Exploring a nanobody interface with EngB

The target is the probable GTP-binding protein EngB from Cytophaga hutchinsonii, and the sequence used here may be one domain of it. The site is a largely helical surface with an adjoining stretch of loop, and the binder is a 120-residue nanobody.

Target sequence: MKMNAKFISSYDDYQKCPEITKPEYAFIGRSNVGKSSLINSLTGVKNLAMTSSKPGKTQLINLFTIEETWILADLPGYGFAKASQSSRIKWGRMVHDYLKNRTNLTTVFLLVDSRHEPMKSDLEQITWLASNGIPFSLIFTKIDKQSLTQTNKILASWTKVLSENWEELPKMFLTSSESGKGTEELLTYIDEINKQIAN

Starting nanobody: QVQLQESGGGLVQAGGSLRLSCAASGSILFIKEMGWYRQAPGKEREFVAGIDSFLSTYYADSVKGRFTISRDNDTVYLQMNSLKPEDTAVYYCAAERLRMRGRPSLKIYWGQGTQVTVSS

The two are predicted to dock like this:
Amino acid sequence: MKMNAKFISSYDDYQKCPEITKPEYAFIGRSNVGKSSLINSLTGVKNLAMTSSKPGKTQLINLFTIEETWILADLPGYGFAKASQSSRIKWGRMVHDYLKNRTNLTTVFLLVDSRHEPMKSDLEQITWLASNGIPFSLIFTKIDKQSLTQTNKILASWTKVLSENWEELPKMFLTSSESGKGTEELLTYIDEINKQIAN
Amino acid sequence: QVQLQESGGGLVQAGGSLRLSCAASGSILFIKEMGWYRQAPGKEREFVAGIDSFLSTYYADSVKGRFTISRDNDTVYLQMNSLKPEDTAVYYCAAERLRMRGRPSLKIYWGQGTQVTVSS
Repeated sequence: MKMNAKFISSYDDYQKCPEITKPEYAFIGRSNVGKSSLINSLTGVKNLAMTSSKPGKTQLINLFTIEETWILADLPGYGFAKASQSSRIKWGRMVHDYLKNRTNLTTVFLLVDSRHEPMKSDLEQITWLASNGIPFSLIFTKIDKQSLTQTNKILASWTKVLSENWEELPKMFLTSSESGKGTEELLTYIDEINKQIAN
Repeated sequence: QVQLQESGGGLVQAGGSLRLSCAASGSILFIKEMGWYRQAPGKEREFVAGIDSFLSTYYADSVKGRFTISRDNDTVYLQMNSLKPEDTAVYYCAAERLRMRGRPSLKIYWGQGTQVTVSS
């Protein structure tokens, strides 16, 4: 089902973002995790989020209105193998300042590639989000690229790693942008939160 | 458990420089921040400098402009320039590790400390 999704603009600083009262959901992940493909699959809008083919290029915070009821924030990717120290610092300031200070931010979706064991950069983001009291859920991408058995092994590995420090694990979604699997569950979750906020 | 191995302390004259290093090992997943604290005789342990995994840095007012913290993977460094006698202390490496039990909490792990003595 195609949603009514409209681009607002791009920003390099949270202070430039417009003041919005609608609930806002941020999407973050390593570069090439499939974030743009997931956003396009989720909204049913072709090319809503542009796929970057070159890491390290200027990336911005992109805001979209969805169904005139909530905001999707598409954040720049992290974890480039060849990124300079200054690029990593600039990324952190832009993204982490947004996440800490965006008043209508409702939750963060952290995308992780279902084909990999927990990566250090992803665990660093999880640590940062949790230690700052920022609500988040995990979205496992690209589950169509491997067997159900292999997906379950990766989930078990994530569970083992997180359980050493988490009493209650973060919510996890299994998704494929190619098949659309998991997108309805994710939208239902967003809708449930939006209804709770409207009360 | 997190293990922290410090090095680089010593005796230096006022105006001199020293570089401390600290390597973290063991259960290093979920470390939020690493840094340095110091404790002078008869005083409480105080924060000096910290750096997180995203290279954001934090400094006590008393050392800003003179000390620089940096990080390479799980090793942190403290470059101490323009040292003053009041910088004399035992310097402790610290690592803050996240634990989620309903809400976030941080457990601090300490190194054994390294003596820095600044003579006048």

All structures and binding effects here are model predictions, so experiments might show something different. Residues are numbered sequentially along each chain, without an antibody numbering scheme.

The starting nanobody uses all three binding loops. Its CDR1 lies against the target's Leu123 and Val161, its CDR2 reaches the target's Ile89 and Trp128, and its CDR3 follows the target from Asn165 to Glu167. Each trial mutates the best nanobody so far, called the reference, and is compared with it.

Trial 1. What happens with arginine in place of Phe30, asparagine in place of Ser53, and isoleucine in place of both Leu55 and Pro104?

Result: The set is predicted to destabilize the complex greatly, and no reliable binding arrangement emerges. In the reference, Phe30 of CDR1 rests on the target's Leu123, Val161, Leu162 and Asn165. A charge probably suits this mostly hydrophobic patch poorly, though the other three mutations also alter contacting residues.

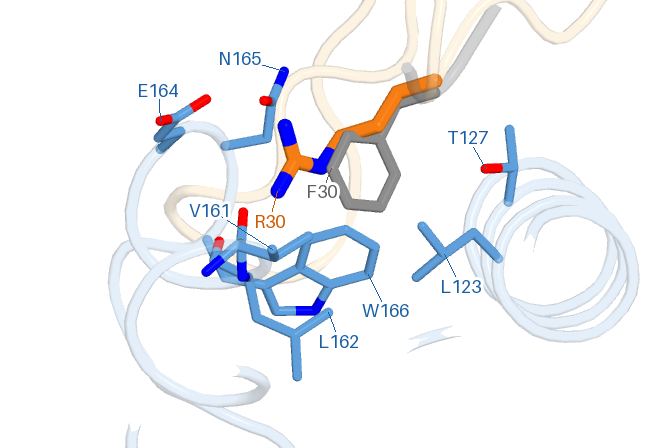
Arginine (new, orange) in place of Phe30 (old, gray), overlaid on the earlier pose, with target residues including Leu123, Val161 and Leu162 in blue. Each close-up shows one of several predicted models, with close polar atoms joined by dashes; a bond that most other predictions lack is treated as absent in the text.

Trial 2. What about isoleucine in place of Leu55 and leucine in place of Met100?

Result: This variant is far inferior by the score and cannot be placed with confidence. Leu55 normally touches the target's Gln85 and Ile89. Met100, in CDR3, lies on the target's Ala130 and Trp166 and forms backbone-to-backbone hydrogen bonds with its Asn165 and Glu167. Both mutations preserve hydrophobicity, so side-chain shape may matter at either position.

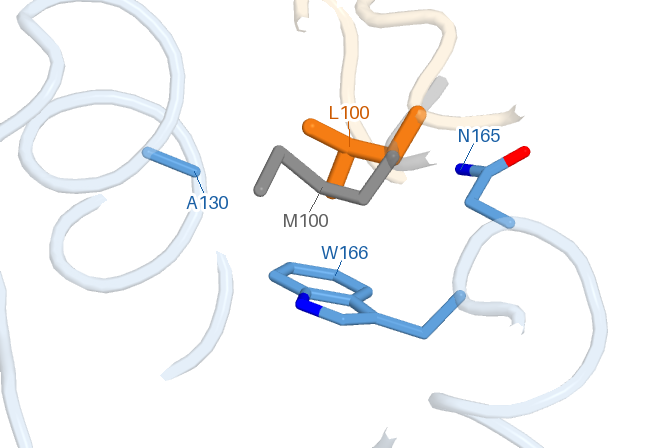
Leucine in place of Met100, beside the target's Ala130, Asn165 and Trp166.

Trial 3. How does CDR2 respond to alanine in place of Ser53 and asparagine in place of Ser56?

Result: Predicted stability is essentially unchanged, and the reference stays. Alanine meets the target's Glu124 as serine does, suggesting the hydroxyl is dispensable. Position 56 has no lasting contact in either form.

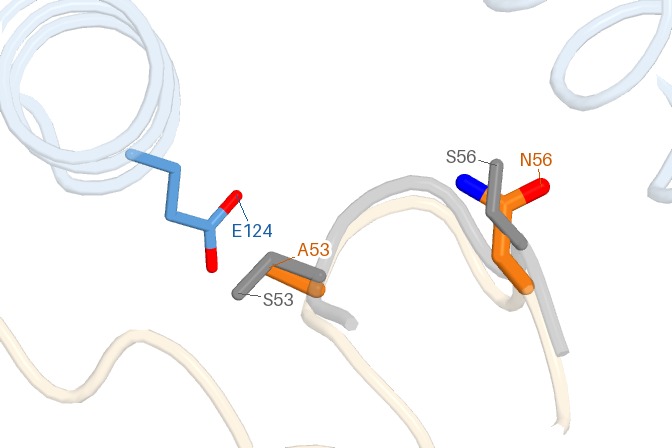
Alanine in place of Ser53 and asparagine in place of Ser56, with the target's Glu124.

Trial 4. What if alanine in place of Ser53 comes with glutamine in place of Arg97?

Result: The pair is predicted to stabilize the complex, and both mutations enter the reference. Ala53 stays against the target's Glu124 and gains a backbone hydrogen bond to its Arg88. In CDR3, Gln97 only grazes the target's Asn165, giving up arginine's hydrogen bond. The neutral showing of Ala53 in trial 3 hints that glutamine contributes, but neither mutation is tested alone.

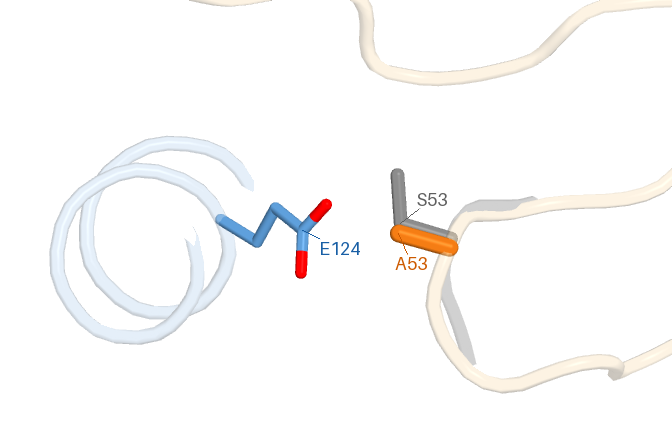
Alanine in place of Ser53, next to the target's Glu124.

Trial 5. What comes of phenylalanine in place of both Ile31 and Leu98, aspartate in place of Ala53, and leucine in place of Gly102?

Result: By the score, the variant is far inferior, and its position on EngB is uncertain. The reference's Leu98 fits against the target's Thr127 and Ser131, with a backbone hydrogen bond to its Asn165. A ring might crowd that spot, and Asp53 might repel the target's Glu124. Ile31 and Gly102 have only glancing contacts to lose.

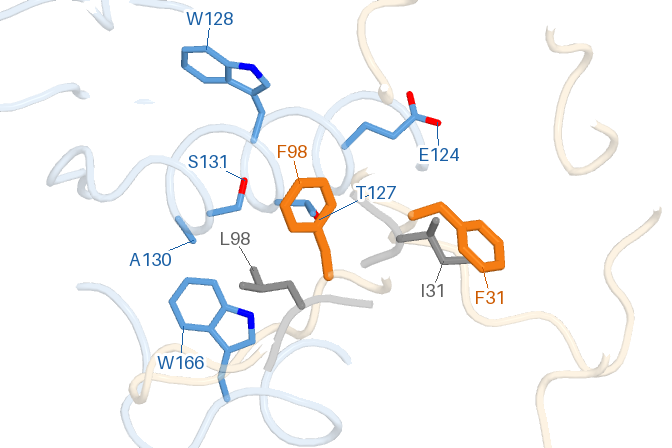
Phenylalanine in place of Leu98 and Ile31, overlaid on the earlier pose near the target's Thr127, Trp128 and Ser131.

Trial 6. What do leucine in place of Phe54 and tyrosine in place of Arg101 do?

Result: They are predicted to destabilize the complex severely. Phe54 of CDR2 spans the target's Trp91, His96, Glu124, Gln125 and Trp128, whereas leucine reaches only His96 and Trp128. Ala53 also loses its hydrogen bond. Tyr101 keeps the target's Glu167 and adds its Trp166, so the likelier cause is removing a ring from aromatic surroundings at position 54.

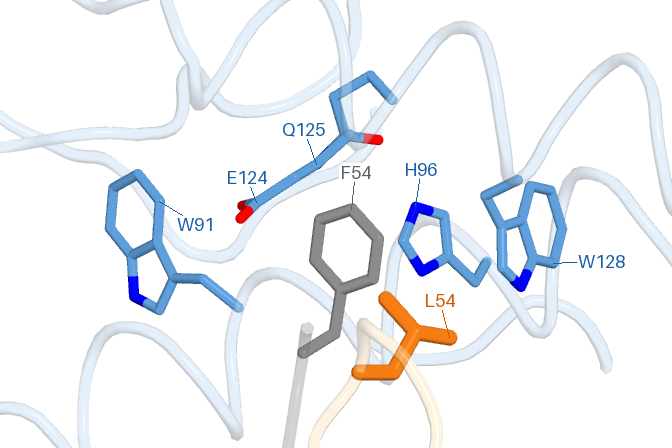
Leucine in place of Phe54, among the target's Trp91, His96, Glu124, Gln125 and Trp128.

Trial 7. How about serine in place of Lys32, proline in place of Arg99, glycine in place of Arg101 and glutamine in place of Gly102?

Result: The combination is far inferior by the score, with no dependable pose. In the reference, Lys32 leans on the target's Ser131 and Arg101 on the target's Glu167, while the other two barely reach EngB. Proline and glycine on either side of Met100 could disturb its backbone pairing.

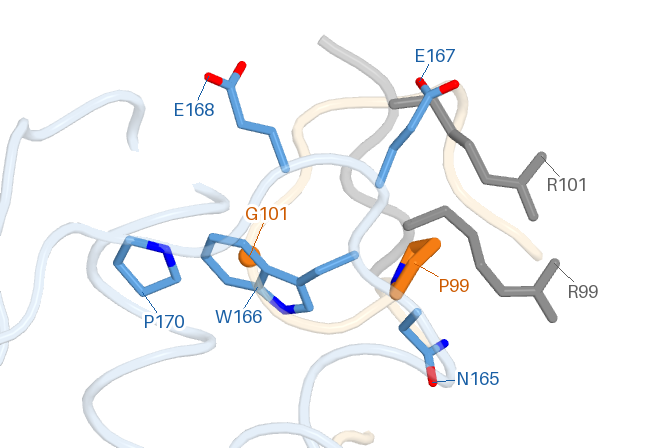
Glycine in place of Arg101 and proline in place of Arg99, overlaid on the earlier pose by the target's Asn165, Trp166 and Glu167.

Trial 8. What follows from phenylalanine in place of Ala53 and asparagine in place of Arg101?

Result: These mutations are predicted to destabilize the complex. Phe53 still meets the target's Glu124, but the ring finds no new partner and the hydrogen bond to the target's Arg88 disappears. The shorter, neutral Asn101 scarcely reaches the target's Glu167. Either change could be responsible.

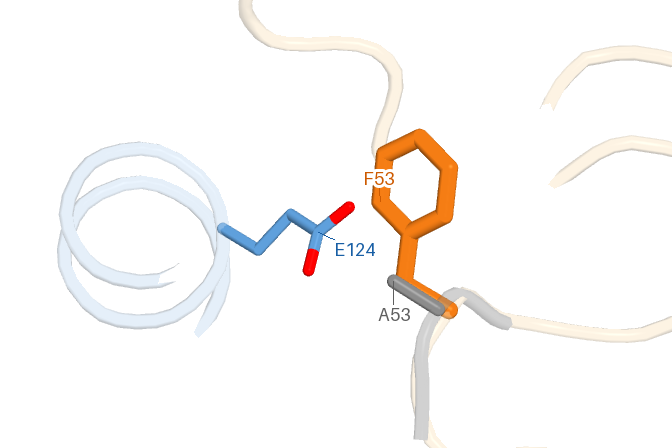
Phenylalanine in place of Ala53, beside the target's Glu124.

Trial 9. What happens with asparagine in place of Leu29 and phenylalanine in place of Leu55?

Result: The variant is superior by the score and becomes the reference. Asn29 keeps leucine's contact with the target's Leu123. Phe55 retains the target's Gln85 and Ile89 and adds its Arg88, although Ala53 loses its hydrogen bond to that arginine. A broad ring may cover this helical surface better, but its share of the gain cannot be separated from asparagine's.

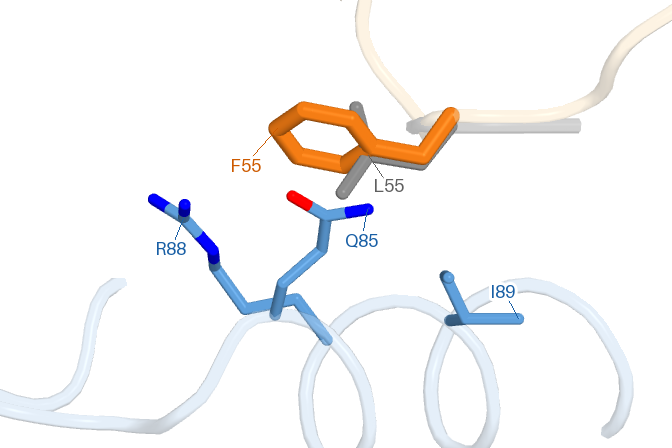
Phenylalanine in place of Leu55, with the target's Gln85, Arg88 and Ile89.

Trial 10. How do lysine in place of Phe30 and serine in place of Leu98 fare?

Result: A large destabilization is predicted, and the nanobody has no convincing placement. In this reference, Phe30 covers its hydrophobic patch plus the target's Trp166, and Leu98 covers the target's Thr127, Ala130 and Ser131. A charged chain and a small polar one probably cannot replace that nonpolar packing.

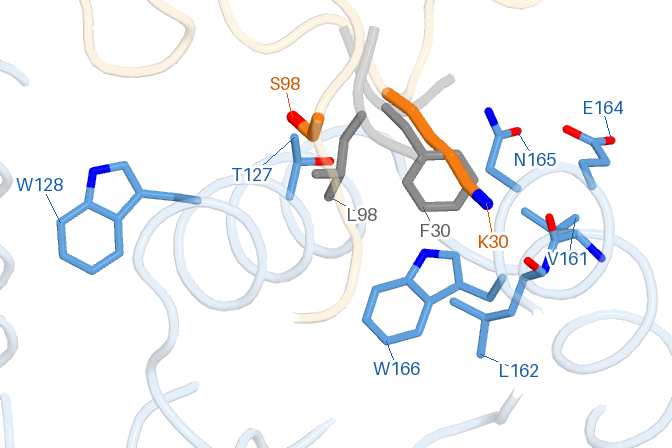
Lysine in place of Phe30 and serine in place of Leu98, overlaid on the earlier pose near the target's Thr127, Val161 and Trp166.

Trial 11. What about phenylalanine in place of Ala53 with glycine in place of Phe55?

Result: This pairing is inferior by the score. Gly55 only brushes the target's Gln85 and Ile89, while Phe53 gains nothing beyond the existing contact with the target's Glu124. The nanobody's Arg71 also ends up near the target's Arg88, so charge repulsion may compound the lost packing.

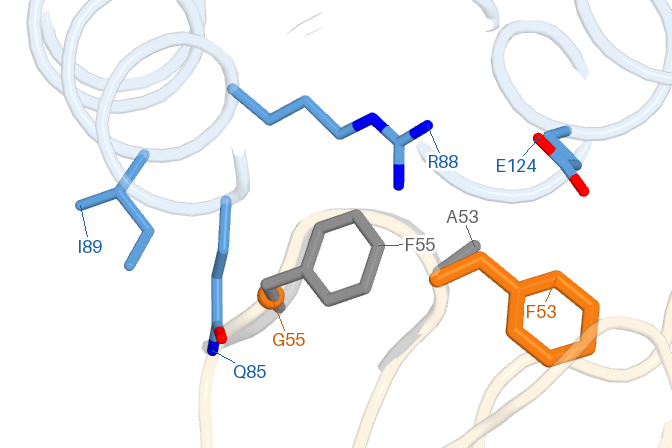
Glycine in place of Phe55 and phenylalanine in place of Ala53, with the target's Gln85, Arg88, Ile89 and Glu124.

Trial 12. What is the effect of glutamine in place of Phe30, tyrosine in place of Phe54, valine in place of Phe55 and threonine in place of Arg99?

Result: Together they are predicted to destabilize the complex greatly, leaving the new contacts uncertain. Three interface rings change at once, along with an arginine that rests on the target's Asn165. Added polarity at positions 30 and 54 and shorter reach at 55 are all plausible causes.

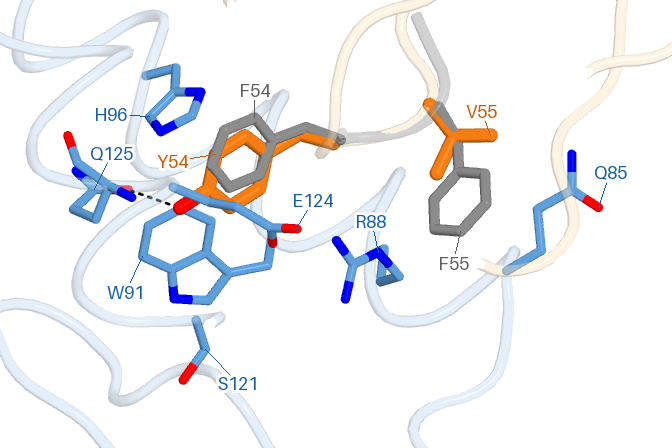
Tyrosine in place of Phe54 and valine in place of Phe55, near the target's Arg88, Trp91, His96 and Glu124.

Trial 13. What comes of serine in place of Asn29, alanine in place of Glu33, aspartate in place of Tyr58 and tyrosine in place of Arg101?

Result: The variant is about level by the score and is not kept. Ser29 has looser contact with the target's Leu123, while Tyr101 settles against the target's Asn165 and Glu167, where this reference's arginine only skims Glu167. Positions 33 and 58 make no steady contact before or after. The effects may be small or may cancel.

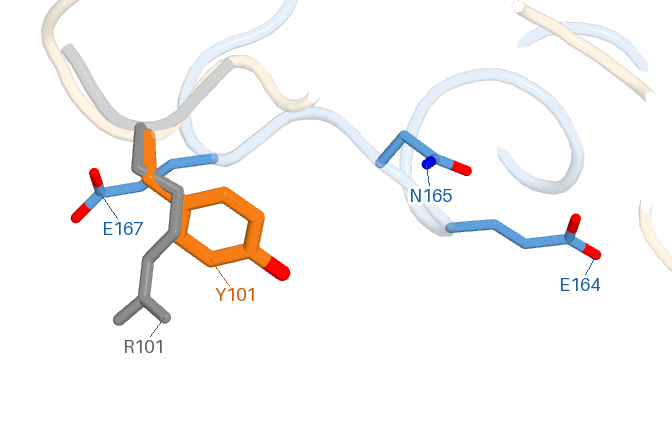
Tyrosine in place of Arg101, beside the target's Glu164, Asn165 and Glu167.

Trial 14. How does the design respond to leucine in place of Phe30 and lysine in place of Met100?

Result: It is far inferior by the score. Leu30 keeps the target's Asn165 and Trp166 but lets go of its Leu123, Val161 and Leu162. Lys100 preserves the backbone pairing yet loses the target's Ala130, and Leu98 loses its hydrogen bond. New contacts from the nanobody's Asn29, Arg99 and Arg101 apparently cannot compensate.

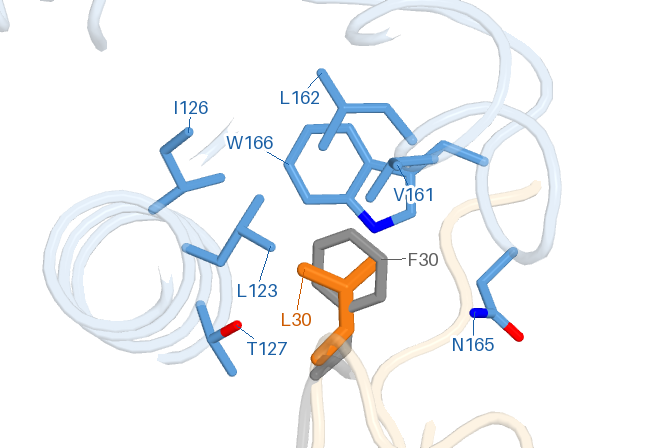
Leucine in place of Phe30, with the target's Leu123, Val161, Leu162, Asn165 and Trp166.

Trial 15. What about threonine in place of Asn29, tryptophan in place of Phe30, glutamate in place of Phe54 and serine in place of Pro104?

Result: The prediction is a strongly destabilized complex with no trustworthy geometry. Tryptophan may be too bulky for the patch under Phe30, and glutamate puts a negative charge where Phe54 meets the target's Glu124. Asn29 and Pro104 have less contact at stake, but their mutations cannot be ruled out.

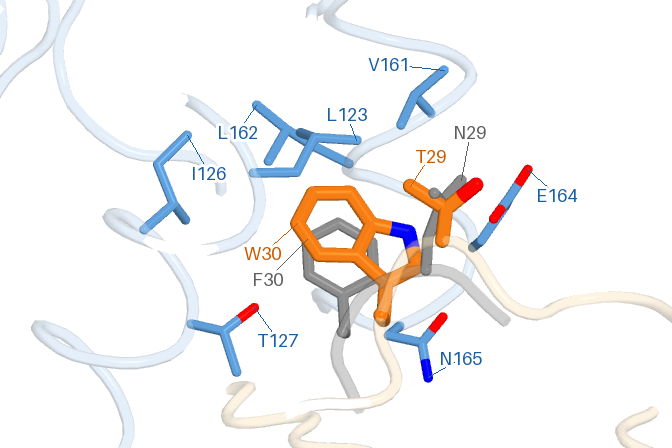
Tryptophan in place of Phe30 and threonine in place of Asn29, overlaid on the earlier pose near the target's Leu123, Val161 and Leu162.

Trial 16. What do tyrosine in place of Phe30 and lysine in place of Met100 do?

Result: They are predicted to destabilize the complex sharply. Tyr30 hydrogen bonds to the backbone of the target's Val161, but of the old packing partners it keeps only Asn165. Lys100 again holds the backbone pairing without the target's Ala130, and Asn29 loses the target's Leu123. A polar bond seems a poor trade for this packing, although lysine, shared with trial 14, could explain much of both results.

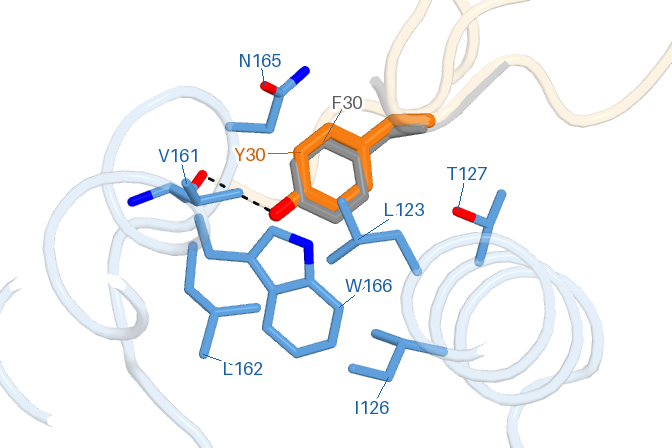
Tyrosine in place of Phe30, among the target's Leu123, Val161, Leu162 and Asn165.

Trial 17. What happens with lysine in place of Tyr58, glycine in place of Arg103, threonine in place of Ser105 and valine in place of Leu106?

Result: This variant is superior by the score, and all four mutations join the reference. Position 58 in CDR2 and the other three in CDR3 have no persistent contact with EngB before or after, so the contacts do not explain the gain.

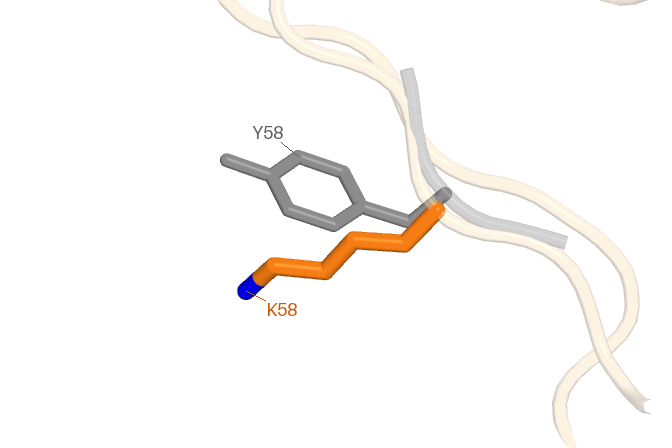
Lysine in place of Tyr58, with no target residue close enough to draw.

Trial 18. How do asparagine in place of Ala53 and histidine in place of Arg101 fare?

Result: Predicted stability stays about the same, so the reference stands. Asn53 maintains the contact with the target's Glu124, and His101 the one with the target's Glu167. A full positive charge at position 101 therefore seems unnecessary.

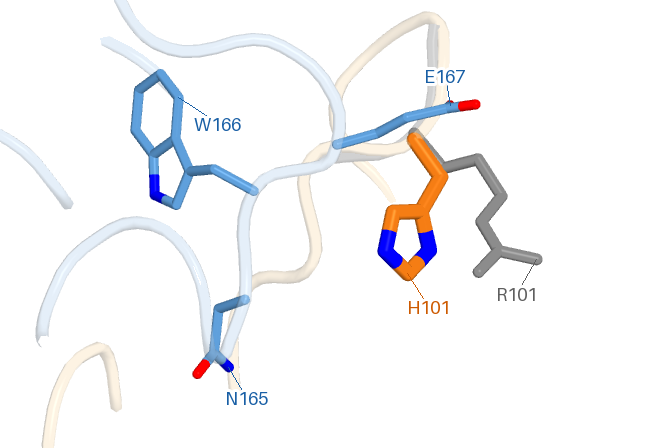
Histidine in place of Arg101, beside the target's Asn165, Trp166 and Glu167.

The best design overall comes from trial 17. It carries Ala53 and Gln97 from trial 4, Asn29 and Phe55 from trial 9, and its own Lys58, Gly103, Thr105 and Val106. It is far superior to the start by the score, and its interface is predicted with confidence.

Final nanobody: QVQLQESGGGLVQAGGSLRLSCAASGSINFIKEMGWYRQAPGKEREFVAGIDAFFSTKYADSVKGRFTISRDNDTVYLQMNSLKPEDTAVYYCAAEQLRMRGGPTVKIYWGQGTQVTVSS

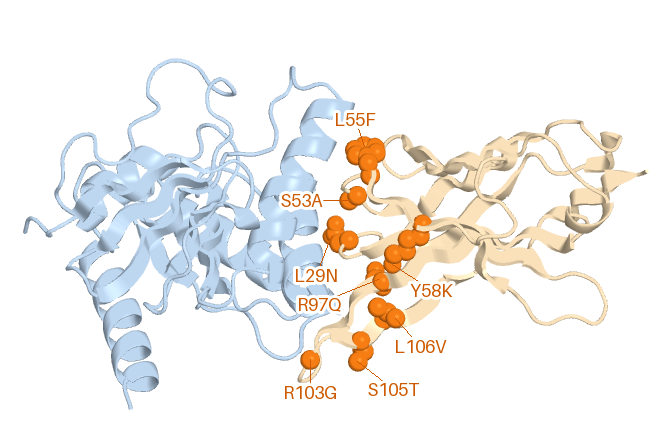
The whole final complex, with the target pale blue, the nanobody pale orange and the side chains that differ from the start as orange spheres.

What does EngB want from a binder? The predictions favor three phenylalanines. Phe30 covers the target's Leu123, Val161, Leu162 and Trp166; Phe54 sits by the target's His96 and Trp128; and Phe55 lies on the target's Gln85 and Ile89. In CDR3 they favor hydrophobic Leu98 and Met100, which combine side-chain packing with backbone hydrogen bonds along the target's Asn165 to Glu167. The framework's Asp74 forms a salt bridge with the target's Lys120 in both the starting and final designs, though no trial tests it.

The predictions allow more freedom elsewhere in the nanobody: a small neutral residue at 53, a small polar one at 29, and arginine, histidine or tyrosine at 101. They disfavor designs that replace Phe30, Phe54, Leu98 or Met100, even with close relatives, that strip the side chain from 55, or that put a large ring or a negative charge at 53. Because every trial combines mutations, these preferences are inferences from patterns across the variants.